# Fitting a nanobody to the acidic loops of a SnoaL-like protein

An aspartate sits in a loop of our target, a SnoaL-like domain-containing protein from Alphaproteobacteria, offering partners a negative charge. The same site holds glutamates and aromatic rings.

Target: MSIRDDLQGLWNIYVAAYRTGDAAGCAALFAEDAELHSPYAPPARGRAAIEALHRVWTQDGGGADKQLTIVKASGSGDLAWSLAVYSEGEAAGEGTSLTVFERQAGGNWLIRMCSLNSSDPHTGG

Starting nanobody: EVQLVESGGGLVQPGGSLRLSCAASGFTFKKFDFSWVRQAPGKGLEWIGTIRRKGRTYYNPSLKSLVTISRDNSKNTLYLQMNSLRAEDTATYYCAAGGKGEGSNAIRYLKYWGQGTTVTVSS

Numbering runs sequentially along each chain, not by an antibody scheme. All structures and binding effects are computed, reflecting a model's assessment of the interface rather than measurements.

Initially, the nanobody's CDR1 loop meets target Glu90, CDR2 meets target Asp60, and CDR3 reaches target Tyr40 and Glu88. Each mutant makes replacements in the incumbent, the best nanobody so far, and is compared with it.

## 1. p.Arg52His + p.Gly99His

Problem: Arg52 in CDR2 grazes target Val56, Gln59 and Asp60, while Gly99 in CDR3 brushes target Ala91 and Ala92. How do histidines fare?

Solution: Predicted affinity falls. No reliable pose emerges to show which replacement is responsible.

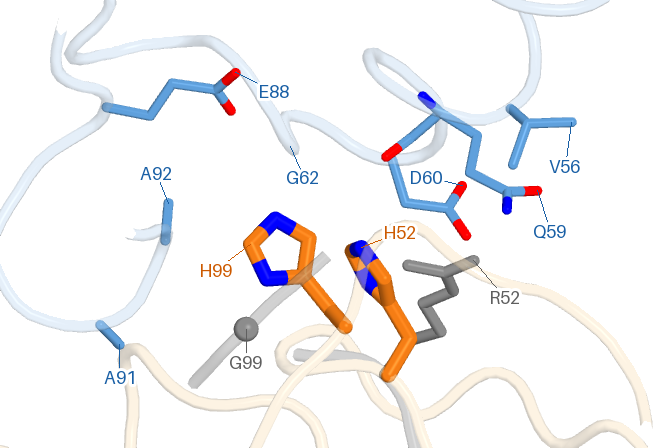
The p.Arg52His + p.Gly99His sites, with old side chains gray, new ones orange and target residues, including Asp60 and Ala91, blue. Here and below, any dashes link polar atoms that lie close in one sampled model; the text counts only contacts that most of the models share.

## 2. p.Arg53Ser

Problem: Arg53 in CDR2 skims target Asp60, Gly61 and Gly62. What does a small serine do?

Solution: Computed binding goes down, and the pose is uncertain. Arginine's positive charge may attract the aspartate even without close contact.

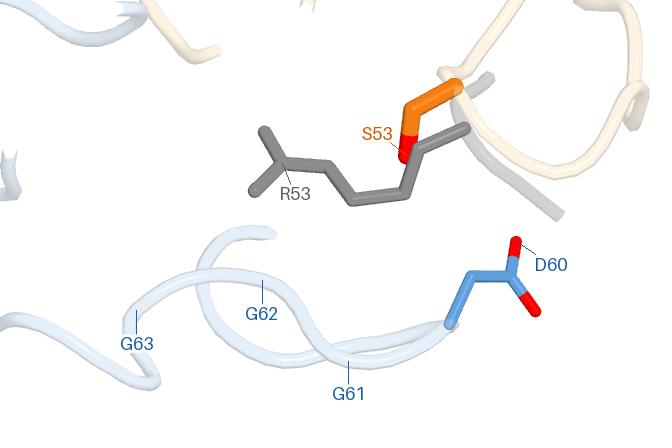
p.Arg53Ser beside target Asp60 through Gly63.

## 3. p.Phe32Tyr + p.Lys111Val

Problem: Phe32 in CDR1 rests against target Glu90 and Ala91. Lys111 in CDR3 hydrogen-bonds to target Glu90's backbone. What if both change?

Solution: The modelled interaction gets weaker, with no dependable pose. Valine's side chain cannot hydrogen-bond, though tyrosine's added hydroxyl could also matter.

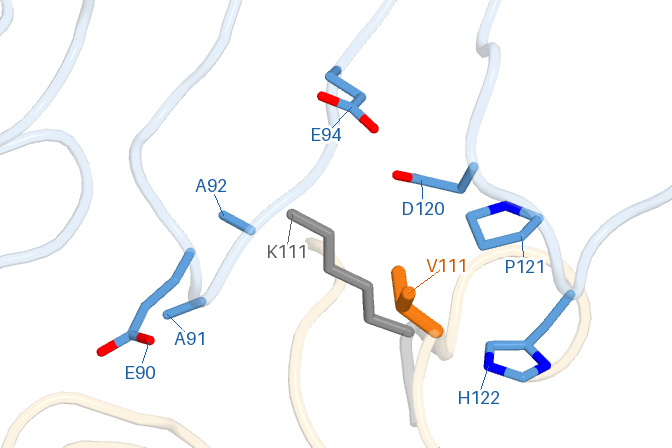
p.Lys111Val laid onto the incumbent's pose, near target Glu90, Ala92 and His122.

## 4. p.Arg53Gly

Problem: Arg53 only brushes the target's Asp60 loop. What happens without its side chain?

Solution: This mutant is less likely to bind, by the model. Its placement is unclear, but lost charge would explain both glycine and serine.

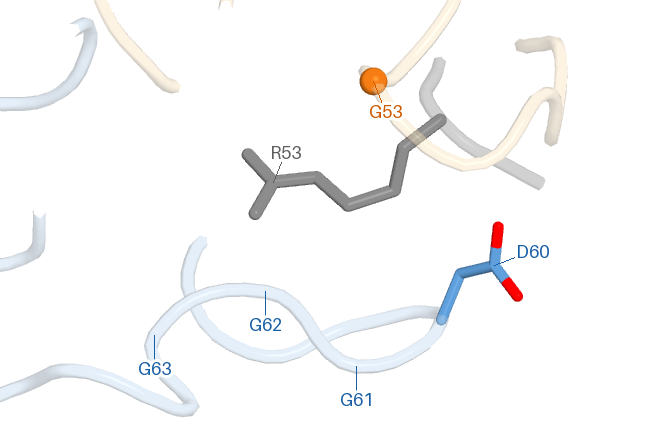
p.Arg53Gly beside target Asp60 through Gly63.

## 5. p.Arg56Thr + p.Glu102Val

Problem: Arg56 in CDR2 forms a salt bridge with target Asp60, and Glu102 in CDR3 grazes target Gln59. How do neutral residues compare?

Solution: Predicted affinity rises sharply, and both replacements carry forward. Thr56 hydrogen-bonds to target Gln59 and Asp60, while Val102 packs against target Val56. Binder residues 54 to 56 gain backbone hydrogen bonds to target Asp60, although Thr28 loses its bonds to target Glu90.

Shorter threonine may let the backbone approach, and valine removes a negative charge near an acidic surface. Neither can be credited alone.

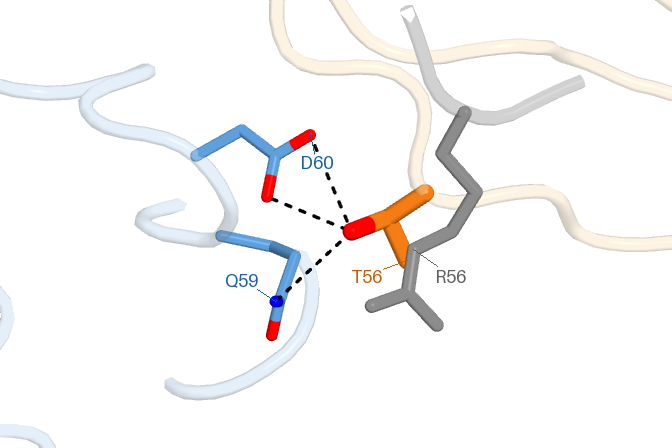
p.Arg56Thr with target Gln59 and Asp60.

## 6. p.Arg53Ala + p.Tyr109Trp

Problem: Arg53 now leans on target Asp60 and Gly62, and Tyr109 in CDR3 on target Pro39, Tyr40 and Ser118. What if the first shrinks and the second grows?

Solution: Computed binding drops steeply, leaving no trustworthy pose. Lost charge, a crowded ring or both may be responsible.

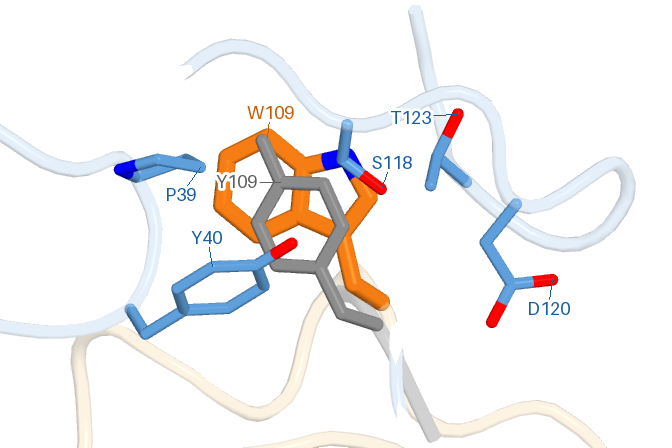
p.Tyr109Trp laid onto the incumbent's pose, near target Pro39, Tyr40 and Ser118.

## 7. p.Gly98Ala + p.Leu110Phe

Problem: In CDR3, Gly98 grazes target Ala91 and Leu110 has no lasting target contact. What does extra bulk do?

Solution: The modelled interaction weakens. Ala98 still grazes target Ala91, and Phe110 brushes target Pro121. Thr28 regains its bonds, but Gly99 loses a backbone hydrogen bond with target Ala91, suggesting that CDR3 shifts.

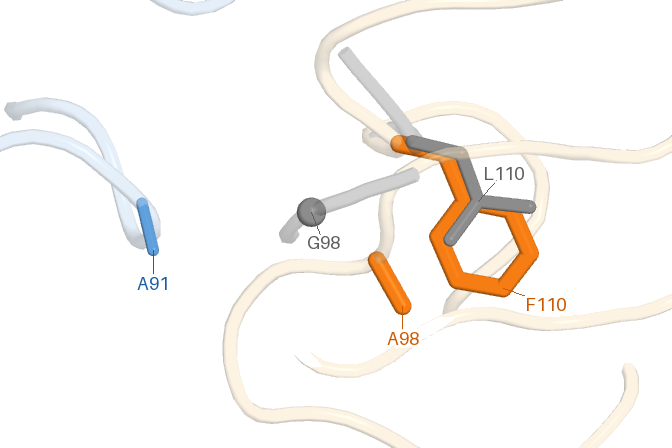
p.Gly98Ala + p.Leu110Phe with target Ala91.

## 8. p.Lys30Ser + p.Tyr109Phe

Problem: Lys30 in CDR1 has no consistent target partner, while Tyr109 lies against target Pro39, Tyr40 and Ser118. What comes of trimming both?

Solution: Computed binding goes up, making this the incumbent. Phe109 keeps those partners and Ser30 stays unengaged. The ring's hydroxyl seems dispensable, but the contacts do not explain the gain.

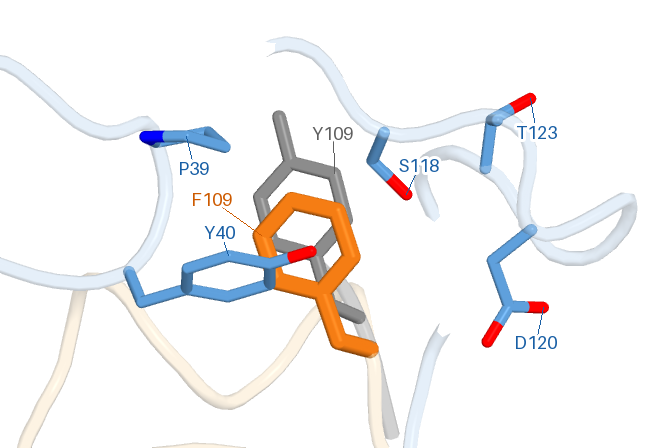
p.Tyr109Phe with target Pro39, Tyr40 and Ser118.

## 9. p.Leu110Gln

Problem: Leu110 makes no persistent contact with the target. How does polar glutamine compare?

Solution: Predicted affinity falls sharply. Gln110 skims target Pro121 and His122, and contacts shuffle elsewhere, with Arg53 losing its packing against target Asp60. Leucine may support the nanobody's own loop shape.

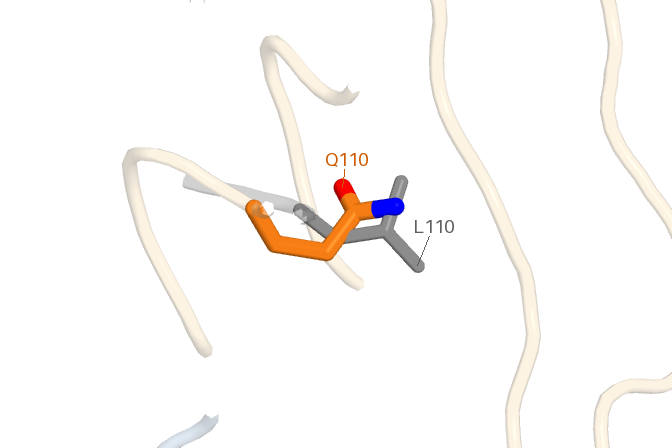
p.Leu110Gln, with no target residue close enough to draw.

## 10. p.Arg53Ser + p.Gly99Ala

Problem: Arg53 rests on target Asp60, and Gly99 bonds backbone to backbone with target Ala91. What do serine and alanine bring?

Solution: By the model, binding becomes far less likely. Ser53 only grazes the aspartate, Lys54 loses its backbone bond to it, and Ala99 has no stable contact. Both loops may contribute.

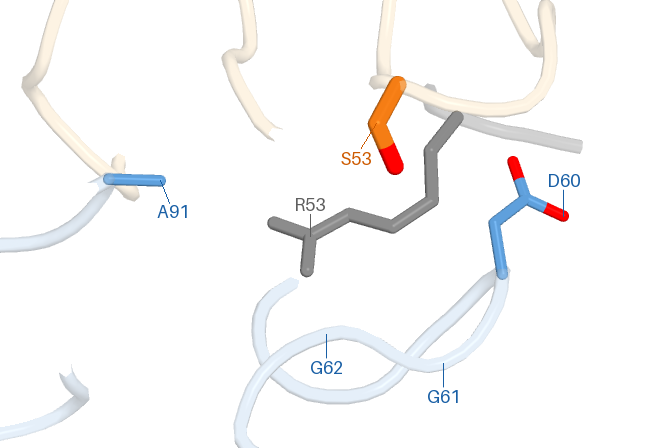
p.Arg53Ser with target Asp60, Gly61 and Gly62.

## 11. p.Gly99Met

Problem: Gly99 holds target Ala91 through its backbone. What does a long, flexible side chain change?

Solution: The modelled interaction gets much weaker. Met99 merely brushes that alanine, and the hydrogen bond disappears. Glycine's small size or backbone freedom probably permits the pairing.

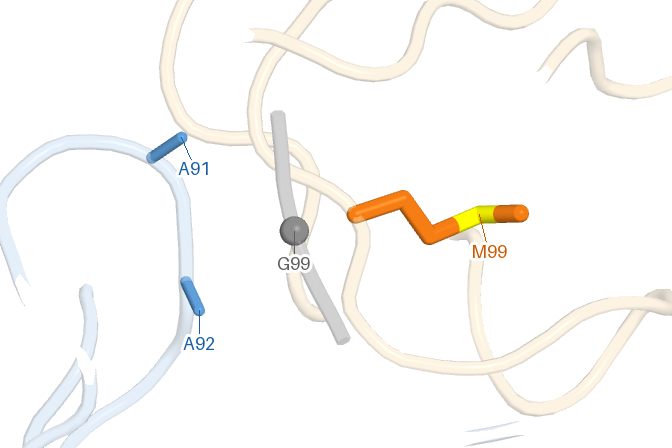
p.Gly99Met with target Ala91 and Ala92.

## 12. p.Arg52Lys

Problem: Arg52 now hydrogen-bonds to the backbones of target Val56, Trp57 and Gln59. How does another positive residue fare?

Solution: Predicted affinity rises, and Lys52 joins the incumbent. Of those bonds it keeps the one to target Val56, while still packing against target Gln59 and Asp60. Its slimmer tip may fit more easily, though contacts alone do not explain the improvement.

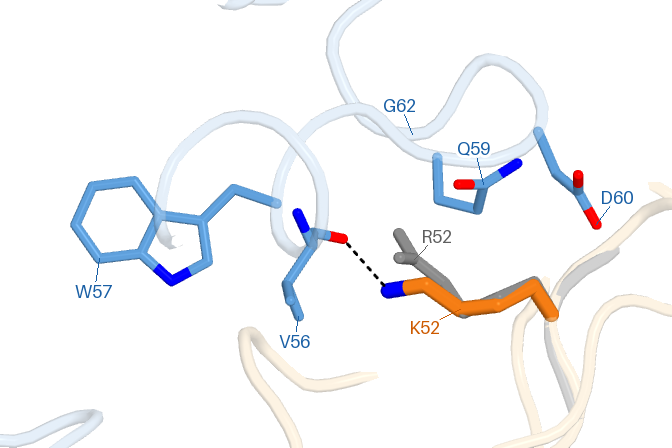
p.Arg52Lys with target Val56, Trp57, Gln59 and Asp60.

## 13. p.Phe32Ala + p.Gly98Leu

Problem: Phe32 covers target Glu90 and Ala91, and Gly98 brushes the latter. What if bulk moves from one position to the other?

Solution: Computed binding goes far down, without a reliable pose. Alanine may forfeit the ring's packing, and leucine may crowd CDR3.

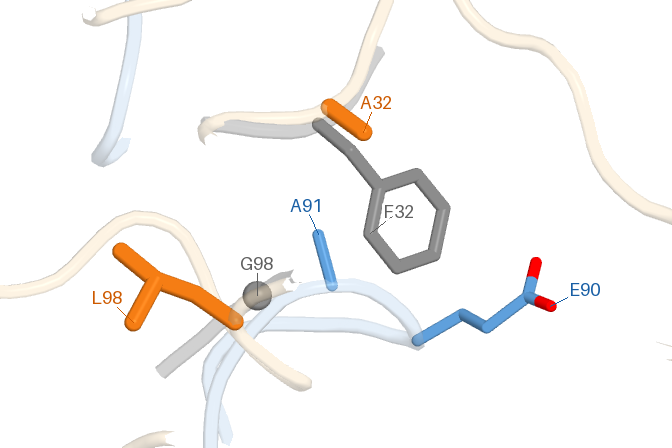
p.Phe32Ala + p.Gly98Leu laid onto the incumbent's pose, near target Glu90 and Ala91.

## 14. p.Lys52Arg + p.Lys54Asp

Problem: Lys52 bonds to target Val56's backbone, while Lys54 packs against target Asp60 and gives it a backbone hydrogen bond. What follows from arginine and aspartate?

Solution: This mutant is much less likely to bind, by the model, and its placement is uncertain. Asp54 plausibly repels target Asp60, compounding the return to the less favored Arg52.

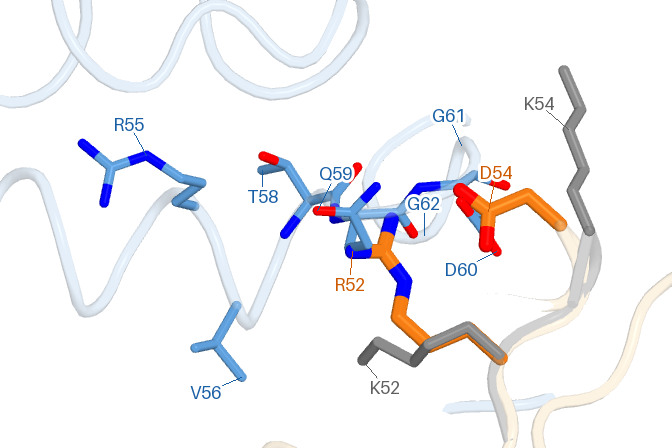
p.Lys52Arg + p.Lys54Asp laid onto the incumbent's pose, near target Val56, Gln59 and Asp60.

## 15. p.Lys100Pro

Problem: Lys100 in CDR3 hydrogen-bonds to target Tyr18, lies against target Tyr40 and Trp57, and forms a salt bridge with target Glu88, close to the target's like-charged Lys66. What does proline do?

Solution: Predicted affinity falls. Pro100 contacts target Tyr40 and Gly93 but lacks the polar bonds, which apparently outweigh any repulsion.

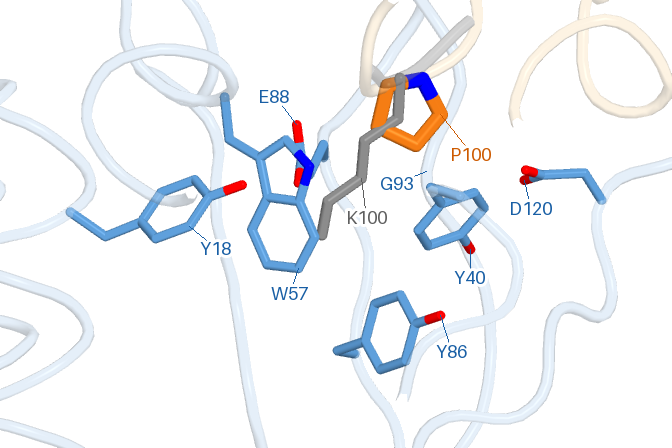
p.Lys100Pro with target Tyr18, Tyr40, Trp57 and Glu88.

## 16. p.Arg53Gln + p.Gly99Trp

Problem: Arg53 contacts target Asp60, and Gly99 pairs with target Ala91's backbone. How do an amide and a large ring compare?

Solution: The modelled interaction gets weaker. Gln53 only skims the target's Asp60 loop. Trp99 packs against target Tyr40 and Trp57, while Lys100 loses target Tyr18 and Tyr40. The ring may displace that lysine, though losing Arg53 could also account for the decline.

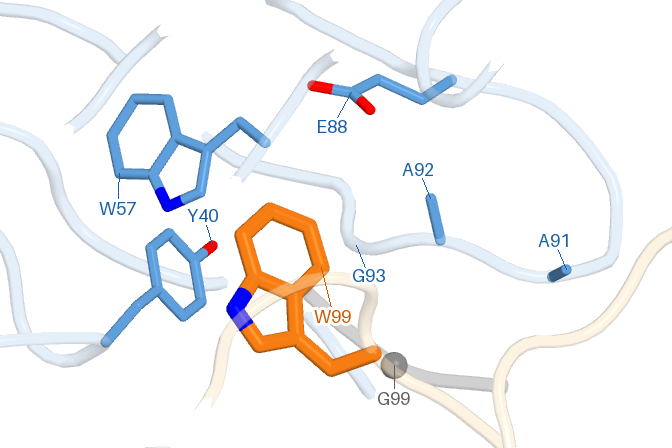
p.Gly99Trp with target Tyr40, Trp57, Ala92 and Gly93.

## What this target wants

The best design is mutant 12, carrying p.Lys30Ser + p.Arg52Lys + p.Arg56Thr + p.Glu102Val + p.Tyr109Phe. Its predicted affinity is far above the starting nanobody's.

Final nanobody: EVQLVESGGGLVQPGGSLRLSCAASGFTFSKFDFSWVRQAPGKGLEWIGTIKRKGTTYYNPSLKSLVTISRDNSKNTLYLQMNSLRAEDTATYYCAAGGKGVGSNAIRFLKYWGQGTTVTVSS

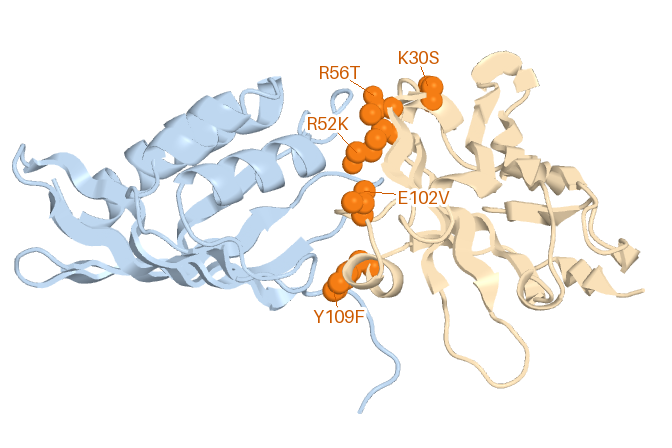
The final complex, with the target pale blue, the binder pale orange and side chains differing from the start as orange spheres.

The predictions favor surrounding target Asp60 with positive side chains (Lys52, Arg53, Lys54) and backbone hydrogen bonds. They prefer small, polar Thr56 together with hydrophobic Val102, which meets target Val56.

Elsewhere, they favor Gly99 for backbone pairing with target Ala91, Lys100 for target Tyr18 and Glu88, and a ring such as Phe109 against target Pro39 and Tyr40. Phe32 and Lys111 hold the target's Glu90 loop, while hydrophobic Leu110 seems to help indirectly.

The model argues against removing the charge at binder positions 53 or 100, enlarging Gly99, or making Leu110 polar. Acid at 54, bulk at 98 and tryptophan at 109 also look unfavorable, although each appears only alongside another replacement.